The binder covered a patch of a bacterial ClpX-type ZB domain-containing protein where a short strand ran into a loop, with further loops and one face of a helix alongside. The patch offered exposed backbone, charged side chains and a few hydrophobic surfaces.

Target sequence: MQREGADLDNMQPEDFICDFSRRAWDGSFPMVEGHRGALISGDCLTVAFRFVVLEEQTSLEPGYTCTMCLEERKDRCWQSPAYEDALICLRCIRQGSTKLDKDPDWDWTKPKAENPAEPAS

Starting nanobody (VHH) sequence: QVQLVETGGGLVQPGGSLRLSCTASGFTMRFYSMNWVRQAPGKGLEWLSRINTFLGTTKYADSVKGRFTISRDNAKNTLYLQMNSLQPDDTAVYFCARAGGLYGDGLDALDSWGQGTQVTVSS

Structure prediction before any mutation:
């Protein structure tokens, strides 16, 4: 999302806001672009990838609208725990994660399955 | 109904320039990632460029980087491709397409296509 009052023809770093955490960009972390100016930070994408891809979980039943692609989806999704209207579908999680994993400007990689002996708490 | 219509194709000499247009109807182009793709005679589809129409960020395939420029006019619901330094191997049918997923950095996410416009580069 964009900061309220942002000049879309002259964007500043702080005008780029993660839809899923409402964290403003400071140039120190990656963001993935969606449609209608939607944005997900690398940190939120990591959480979404673990939940949906690795753990095979979903936050909502099929028929939700994905914030990133604007489509009504039938696949699994992650809902932001802080912002209930921020939803990312499995397809967007996979596409965004592949893009960031390949981006030479950022040290972001696809999450890997955790050690099964790791405590869940 | 989502509809995309390409115009501006034609015959041009090597080293020449063309500007392609793509007029969208049935959706607000400003809210979607838009792409250009081409198909040369007897070849597969080649993704060329995408623009985030809302943020204005762009990406290009290496084969056209520096020669082609993607742009849009959101008020006219229209996508553009400025093509410079055209060579015979740029001869193709050129399509505009809307991404259905996050990225049109390839062909996988493109869900709506125009009919295409022919570009022929020959002396």
């Amino acid at each position: 999302m964009q900061r309220e009052g942002a000049d879309l023809d002259n964007m500043q770093p702080e005008d780029f806001i993660c839809d899923f955490s409402r964290r403003a960009w400071d140039g120190s972390f990656p963001m993935v672009e969606g449609h209608r100016g939607a944005l997900i930070s690398g940190d939120c994408l990591t959480v979404a990838f673990r939940f949906v891809v690795l753990e095979e979980q979903t936050s909502l039943e099929p028929g939700y609208t994905c914030t990133m692609c604007l489509e009504e989806r039938k696949d699994r999704c992650w809902q932001s725990p802080a912002y209930e209207d921020a939803l990312i579908c499995l397809r967007c999680i996979r596409q965004g994660s592949t893009k960031l994993d390949k981006d030479p400007d950022w040290d972001w990689t696809k999450p890997k399955a955790e050690n099964p002996a790791e405590p869940a708490s | 109904q989502v509809q995309l219509v390409e115009t501006g194709g034609g015959l041009v000499q090597p080293g020449g320039s063309l500007r392609l247009s793509c007029t969208a109807s049935g959706f607000t182009m400003r809210f979607y990632s838009m792409n250009w793709v081409r198909q040369a005679p007897g070849k597969g589809l080649e993704w060329l460029s995408r623009i985030n129409t809302f943020l204005g960020t762009t990406k290009y395939a290496d084969s056209v980087k520096g020669r082609f420029t993607i742009s849009r006019d959101n008020a006219k619901n229209t996508l553009y491709l400025q093509m410079n330094s055209l060579q015979p191997d740029d001869t193709a049918v050129y399509f505009c397409a809307r991404a259905g997923g996050l990225y049109g950095d390839g062909l996988d996410a493109l869900d709506s296509w125009g009919q295409g416009t022919q570009v022929t580069v020959s002396s």

All structures and binding outcomes here were computed, with no measurements behind them. Numbering is sequential along each chain and follows no antibody scheme.

In the starting model, the binder's CDR1 lay against target His35, Arg36 and Leu70. CDR2 gathered polar side chains around target Glu33, and CDR3 reached from the strand to the helix bearing target Arg91, Gln95 and Lys99. Each variant was made from the best design so far, called the parent.

The thing to know about Gly100 to Lys is that it weakened the predicted interaction with the target. In the parent, this CDR3 glycine hydrogen-bonded through its backbone to target Arg91. The variant could not be placed reliably, so its contacts were unknown, but a long, positive side chain may have been unwelcome beside an arginine.

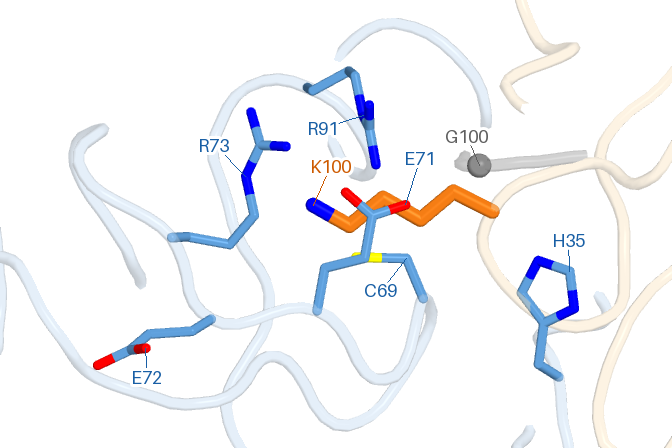
Gly100 to Lys is overlaid on the parent's pose near target His35, Glu71 and Arg91, with the old residue gray, the new one orange and the target's residues blue. Dashes in these pictures mark polar contacts in a single prediction; the discussion ignores those that don't recur across predictions.

Modelled engagement of the target by the Gly100 to Asn variant waned. Asparagine is shorter than lysine and uncharged, yet it too left no dependable pose. Charge alone therefore seemed an incomplete explanation, and the backbone bond to target Arg91 may have relied on glycine's small size or flexibility.

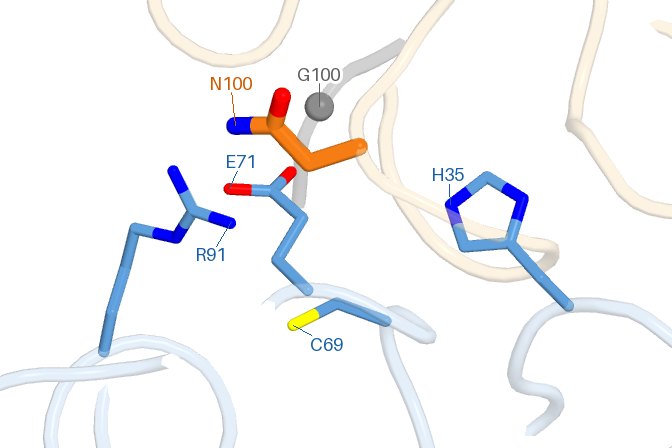
Gly100 to Asn is overlaid on the parent's pose near target His35, Cys69, Glu71 and Arg91.

By the prediction, combining Ala99 to Asn, Gly101 to Thr, Leu102 to Val and Tyr103 to Lys appeared to compromise binding. In the parent's CDR3, Gly101 had a backbone hydrogen bond to target His35, Leu102 rested on target Met68 and Cys92, and Tyr103 lay against target Val32, Gln95 and Lys99. The variant's placement was uncertain. Reduced packing and a lysine near target Lys99 were both plausible costs, but could not be separated.

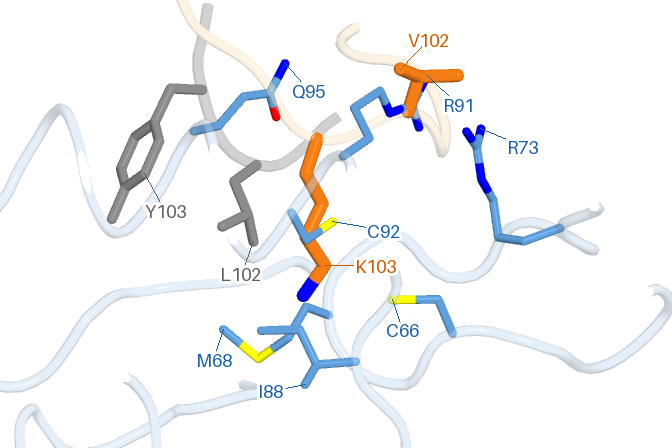
Leu102 to Val and Tyr103 to Lys are set on the parent's pose beside target Met68, Cys92 and Gln95.

When it was Leu102 to Thr alone, predicted binding worsened. The leucine had met the sulfur-containing side chains of target Met68 and Cys92 while its backbone bonded to target Gln95. No trustworthy pose emerged with threonine, which was probably too short and polar to cover that hydrophobic spot.

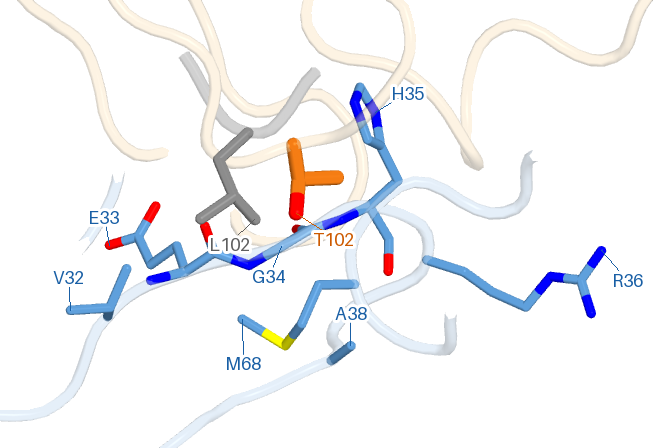
Leu102 to Thr is set on the parent's pose near target Gly34, His35 and Met68.

For computed binding to the target, Gly100 to Tyr was harmful. With a ring where glycine had approached target Arg91, the binder had no well-defined position. Charged, polar and aromatic replacements had now fared alike, suggesting a constraint of space or backbone shape.

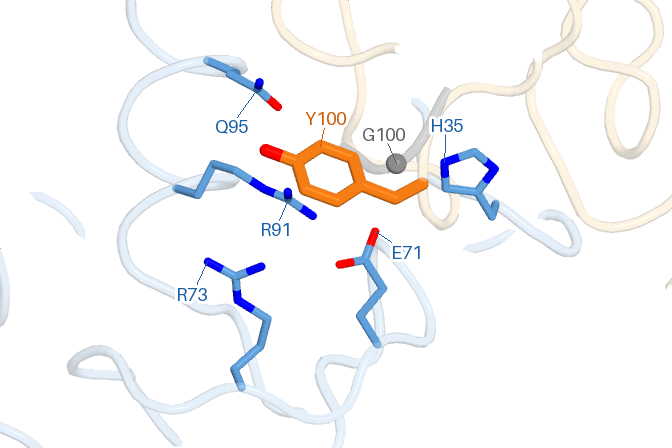
Gly100 to Tyr is overlaid on the parent's pose among target His35, Glu71, Arg73 and Arg91.

Taken together, Arg50 to Met, Phe54 to Tyr, Gly101 to Glu and Asp105 to Leu weakened the predicted interaction. Methionine could not keep Arg50's salt bridge to target Glu33, and glutamate added bulk and charge where Gly101 had bonded to target His35. Asp105 had only grazed target Lys99. With the new pose unresolved, no single mutation could be blamed.

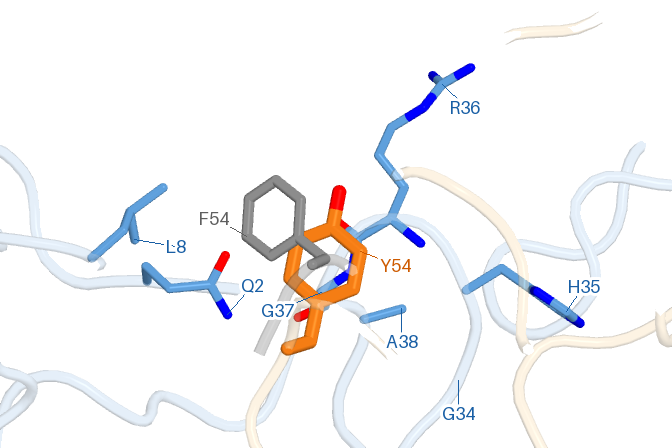
Phe54 to Tyr is drawn on the parent's pose with target Gln2, Leu8, Arg36 and Gly37.

Predicted engagement by the variant carrying Arg50 to Gln, Leu55 to Phe, Gly101 to Gln and Asp111 to Gly declined. It again gave up the charge paired with target Glu33, and it enlarged Leu55, which had fitted against target Phe16, Glu33 and Gly37. Removing Asp111 from beside target Glu71 might have eased repulsion, but the combination yielded no reliable pose.

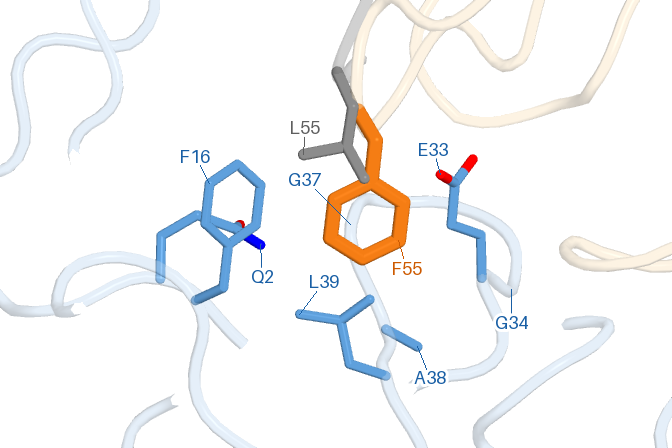
Leu55 to Phe is drawn on the parent's pose with target Phe16, Glu33 and Gly37.

In the modelling, Tyr32 to Gln, Ser33 to Leu, Phe54 to Tyr and Asp111 to Lys together appeared to impair binding. Tyr32 had covered target His35 and Leu70, and Phe54 had nestled among target Gln2, Leu8, Arg36 and Gly37. Losing one ring or adding a hydroxyl to the other may have disturbed that packing, though the new pose was too uncertain to tell.

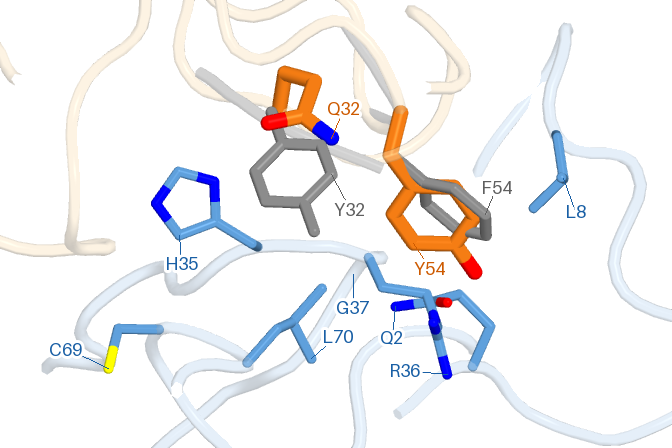
Phe54 to Tyr and Tyr32 to Gln are overlaid on the parent's pose near target Leu8, His35, Arg36 and Leu70.

With Phe31 to His, Ser33 to Phe, Gly101 to Ser and Gly104 to Tyr, predicted binding improved, and this variant became the parent. His31 preserved the packing and backbone pairing with target Arg36. Phe33 kept serine's backbone bond to target His35 and added a ring lying across target Glu33, Gly34 and His35, where the glycine presumably left room for a flat side chain.

In CDR3, Ser101 traded the backbone bond to target His35 for a hydrogen bond to target Gln95. Tyr104 leaned on and hydrogen-bonded to target Lys99, which Tyr103 no longer covered, and Leu102 gained contact with target Gly34. Fuller coverage of the strand was a plausible reason for the gain, but the credit belonged to the set.

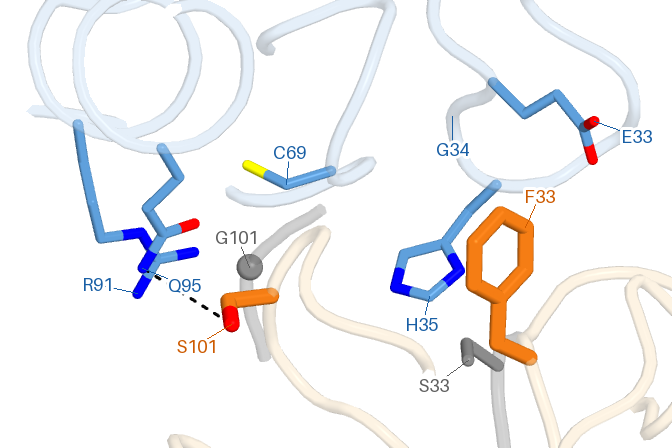
Gly101 to Ser and Ser33 to Phe are shown with target Glu33, Gly34, His35 and Gln95.

For predicted binding, the combination of Asn52 to Gly, Ala99 to Gly, Gly100 to Pro and Tyr103 to Asp was very harmful. It removed the Asn52 side chain, a hydrogen-bond partner of target Glu33, and put a rigid proline beside Ala99, whose backbone bonded to target His35. Tyr103 had only brushed target Gln95 in this parent. No settled pose showed which change mattered.

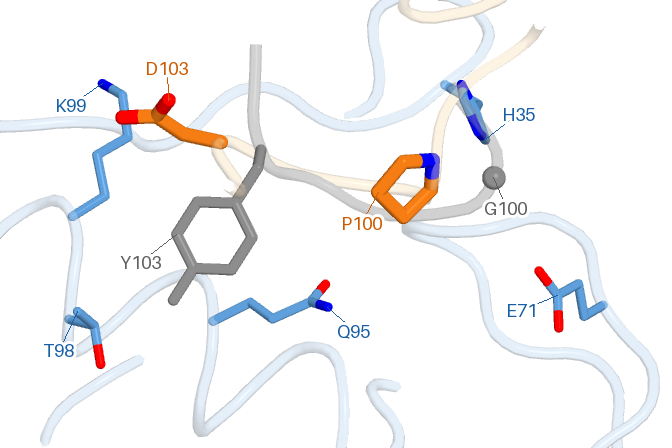
Gly100 to Pro and Tyr103 to Asp are shown with target His35, Glu71, Gln95 and Lys99.

The main point about Asn52 to Gly, Ala99 to Gly, Ser101 to Gly and Tyr103 to Asp is that together they greatly weakened the modelled interaction. Even without proline, the binder could not be placed with confidence. The side chains that had bonded to target Glu33 and Gln95 were gone, and three new glycines may have loosened the loops.

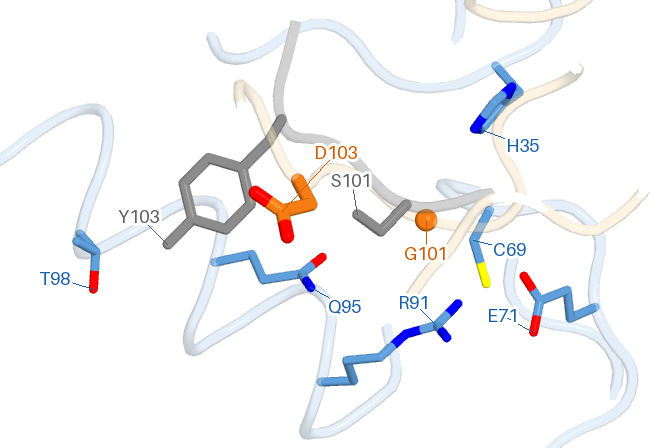
Ser101 to Gly and Tyr103 to Asp appear beside target His35, Glu71, Arg91 and Gln95.

Computed engagement by the variant with His31 to Ile, Tyr32 to Phe, Phe33 to His and Ser101 to Asn fell sharply. Three consecutive CDR1 residues that had covered target Glu33 through Arg36 and Leu70 changed at once, along with the serine bonded to target Gln95. A poorer fit along the strand was possible, but there was no credible pose to check.

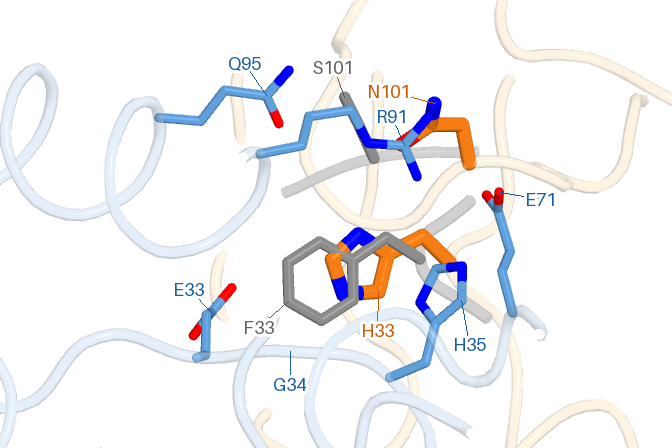
Phe33 to His and Ser101 to Asn appear beside target Glu33, Gly34, His35 and Gln95.

According to the prediction, Arg30 to Ile, His31 to Glu, Asn52 to Gly and Gly100 to Asp appeared to compromise binding severely. Arg30 had scarcely reached target Arg36, whereas His31 had lain against it. Glutamate might have suited that arginine, but the variant also lost Asn52's bond to target Glu33 and put an acid at position 100, near target Glu71. Its binding mode remained undefined.

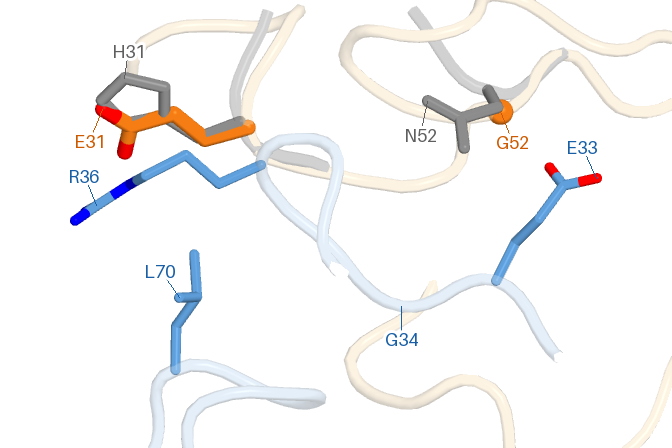
His31 to Glu and Asn52 to Gly are set on the parent's pose near target Glu33 and Arg36.

When the mutations were Phe33 to Arg, Asn52 to Arg, Phe54 to Trp and Tyr103 to His, predicted binding worsened greatly. The first three positions had all contacted the target stretch from Glu33 to Gly37. Although arginines could in principle pair with target Glu33, no firm pose resulted, perhaps because the longer side chains crowded one another.

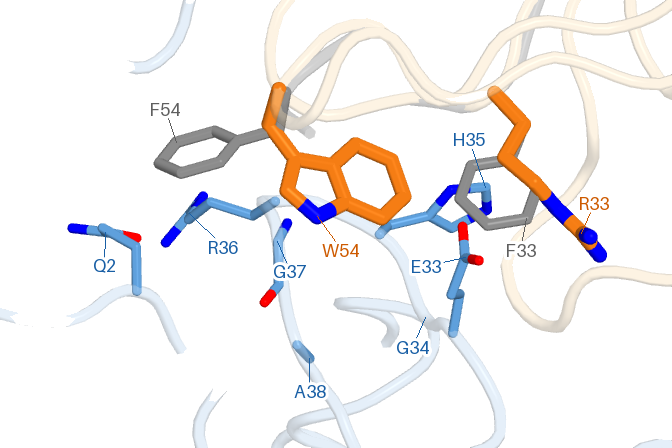
Phe54 to Trp and Phe33 to Arg are set on the parent's pose near target Gln2 and Glu33 through Ala38.

For modelled binding, Ala99 to Val was detrimental. Valine retained the backbone bond to target His35 and added packing against it. Elsewhere, however, target Glu33 lost its salt bridge with Arg50 and its packing with Thr57. The branched side chain may have shifted the binder, gaining a local contact at the expense of CDR2.

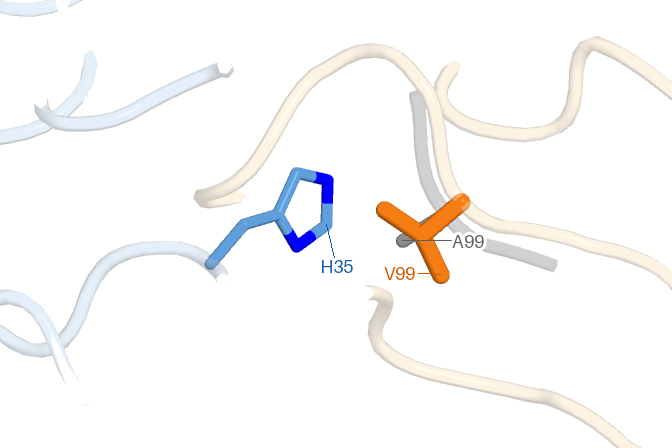
Ala99 to Val is shown beside target His35.

The thing to know about Tyr104 to Val is that it greatly strengthened the predicted interaction, making this variant the parent. Tyrosine's hydrogen bond and packing with target Lys99 disappeared, and valine made no lasting contact of its own. Meanwhile, Gly100 gained a backbone bond to target His35 and Leu102 came to rest against that histidine, while Arg50's salt bridge to target Glu33 was lost. The benefit thus seemed indirect, with the smaller residue perhaps letting CDR3 settle onto the strand. It also suggested that the salt bridge was dispensable, and that its loss alone did not explain the preceding result.

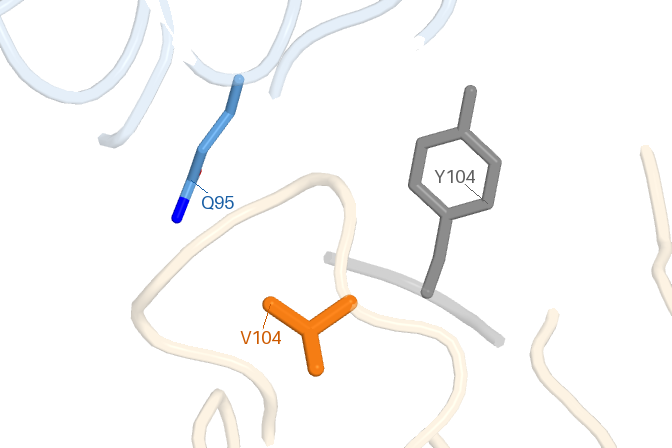
Tyr104 to Val is shown near target Gln95, with the earlier binder overlaid on the new pose.

Predicted engagement by the Phe33 to Asp variant dropped steeply. The ring had spanned target Glu33, Gly34 and His35, and without it the binder found no convincing pose. Aspartate probably both uncovered that surface and repelled target Glu33.

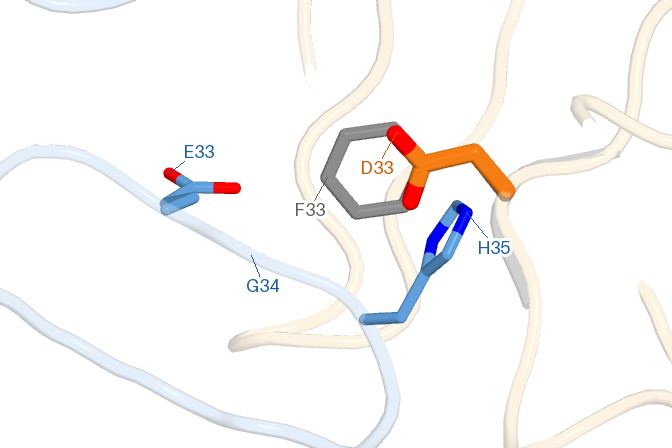
Phe33 to Asp is overlaid on the parent's pose beside target Glu33, Gly34 and His35.

In the computation, Met29 to Leu, Ser101 to Gly, Tyr103 to Asp and Asp111 to Thr together appeared to boost binding, and all were kept. Ser101 had touched target Arg91 and bonded to target Gln95, whereas the restored glycine made backbone bonds to target His35 and Glu71. Tyr103 had lain against target Gln95 and Lys99, while Asp103 stayed against the glutamine and added a backbone bond to it. Positions 29 and 111 had no persistent contact before or after.

Ala99 and Gly100 lost their bonds to target His35, and Leu102 left target Gly34, so the interface was rearranged and no one mutation could take the credit. The same changes at positions 101 and 103 had fared badly alongside Asn52 to Gly and Ala99 to Gly, which pointed to those companions or to the different parent.

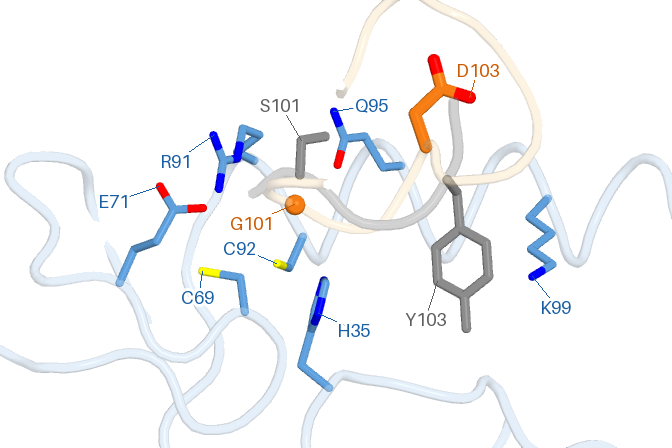
Ser101 to Gly and Tyr103 to Asp are shown with target His35, Glu71, Gln95 and Lys99.

This last variant was the best overall, with a confidently modelled interface and far better predicted binding than the start. It carried Met29 to Leu, Phe31 to His, Ser33 to Phe, Tyr103 to Asp, Gly104 to Val and Asp111 to Thr.

Final sequence: QVQLVETGGGLVQPGGSLRLSCTASGFTLRHYFMNWVRQAPGKGLEWLSRINTFLGTTKYADSVKGRFTISRDNAKNTLYLQMNSLQPDDTAVYFCARAGGLDVDGLDALTSWGQGTQVTVSS

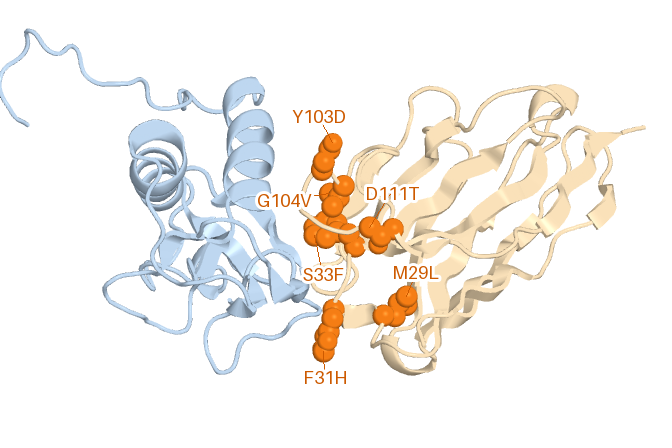
The whole final complex has the target in pale blue and the binder in pale orange, with side chains that differ from the start as orange spheres.

The predictions favored a binder that covered target Glu33 through Gly37 with rings and backbone hydrogen bonds. In CDR1, that meant Phe33 across the strand, Tyr32 against target His35 and Leu70, and a ring at position 31 against target Arg36. In CDR2, polar Asn52 and Thr57 served target Glu33, while hydrophobic Phe54 and Leu55 covered the neighboring loops, although none of these four was tested alone.

In CDR3, the predictions favored small residues at positions 99 to 101, especially Gly100, and a leucine at 102 against target Met68 and Cys92. Valine was preferred to tyrosine at 104. Along the helix, the best design set Asp103 against target Gln95 and paired Asp105 with target Lys99 in a salt bridge.

The clearest things to avoid were a side chain at binder position 100, an acid at 33, a short polar residue at 102 and extra bulk at 99. Every variant that replaced Asn52 also had much poorer predicted binding, though always in company with other mutations.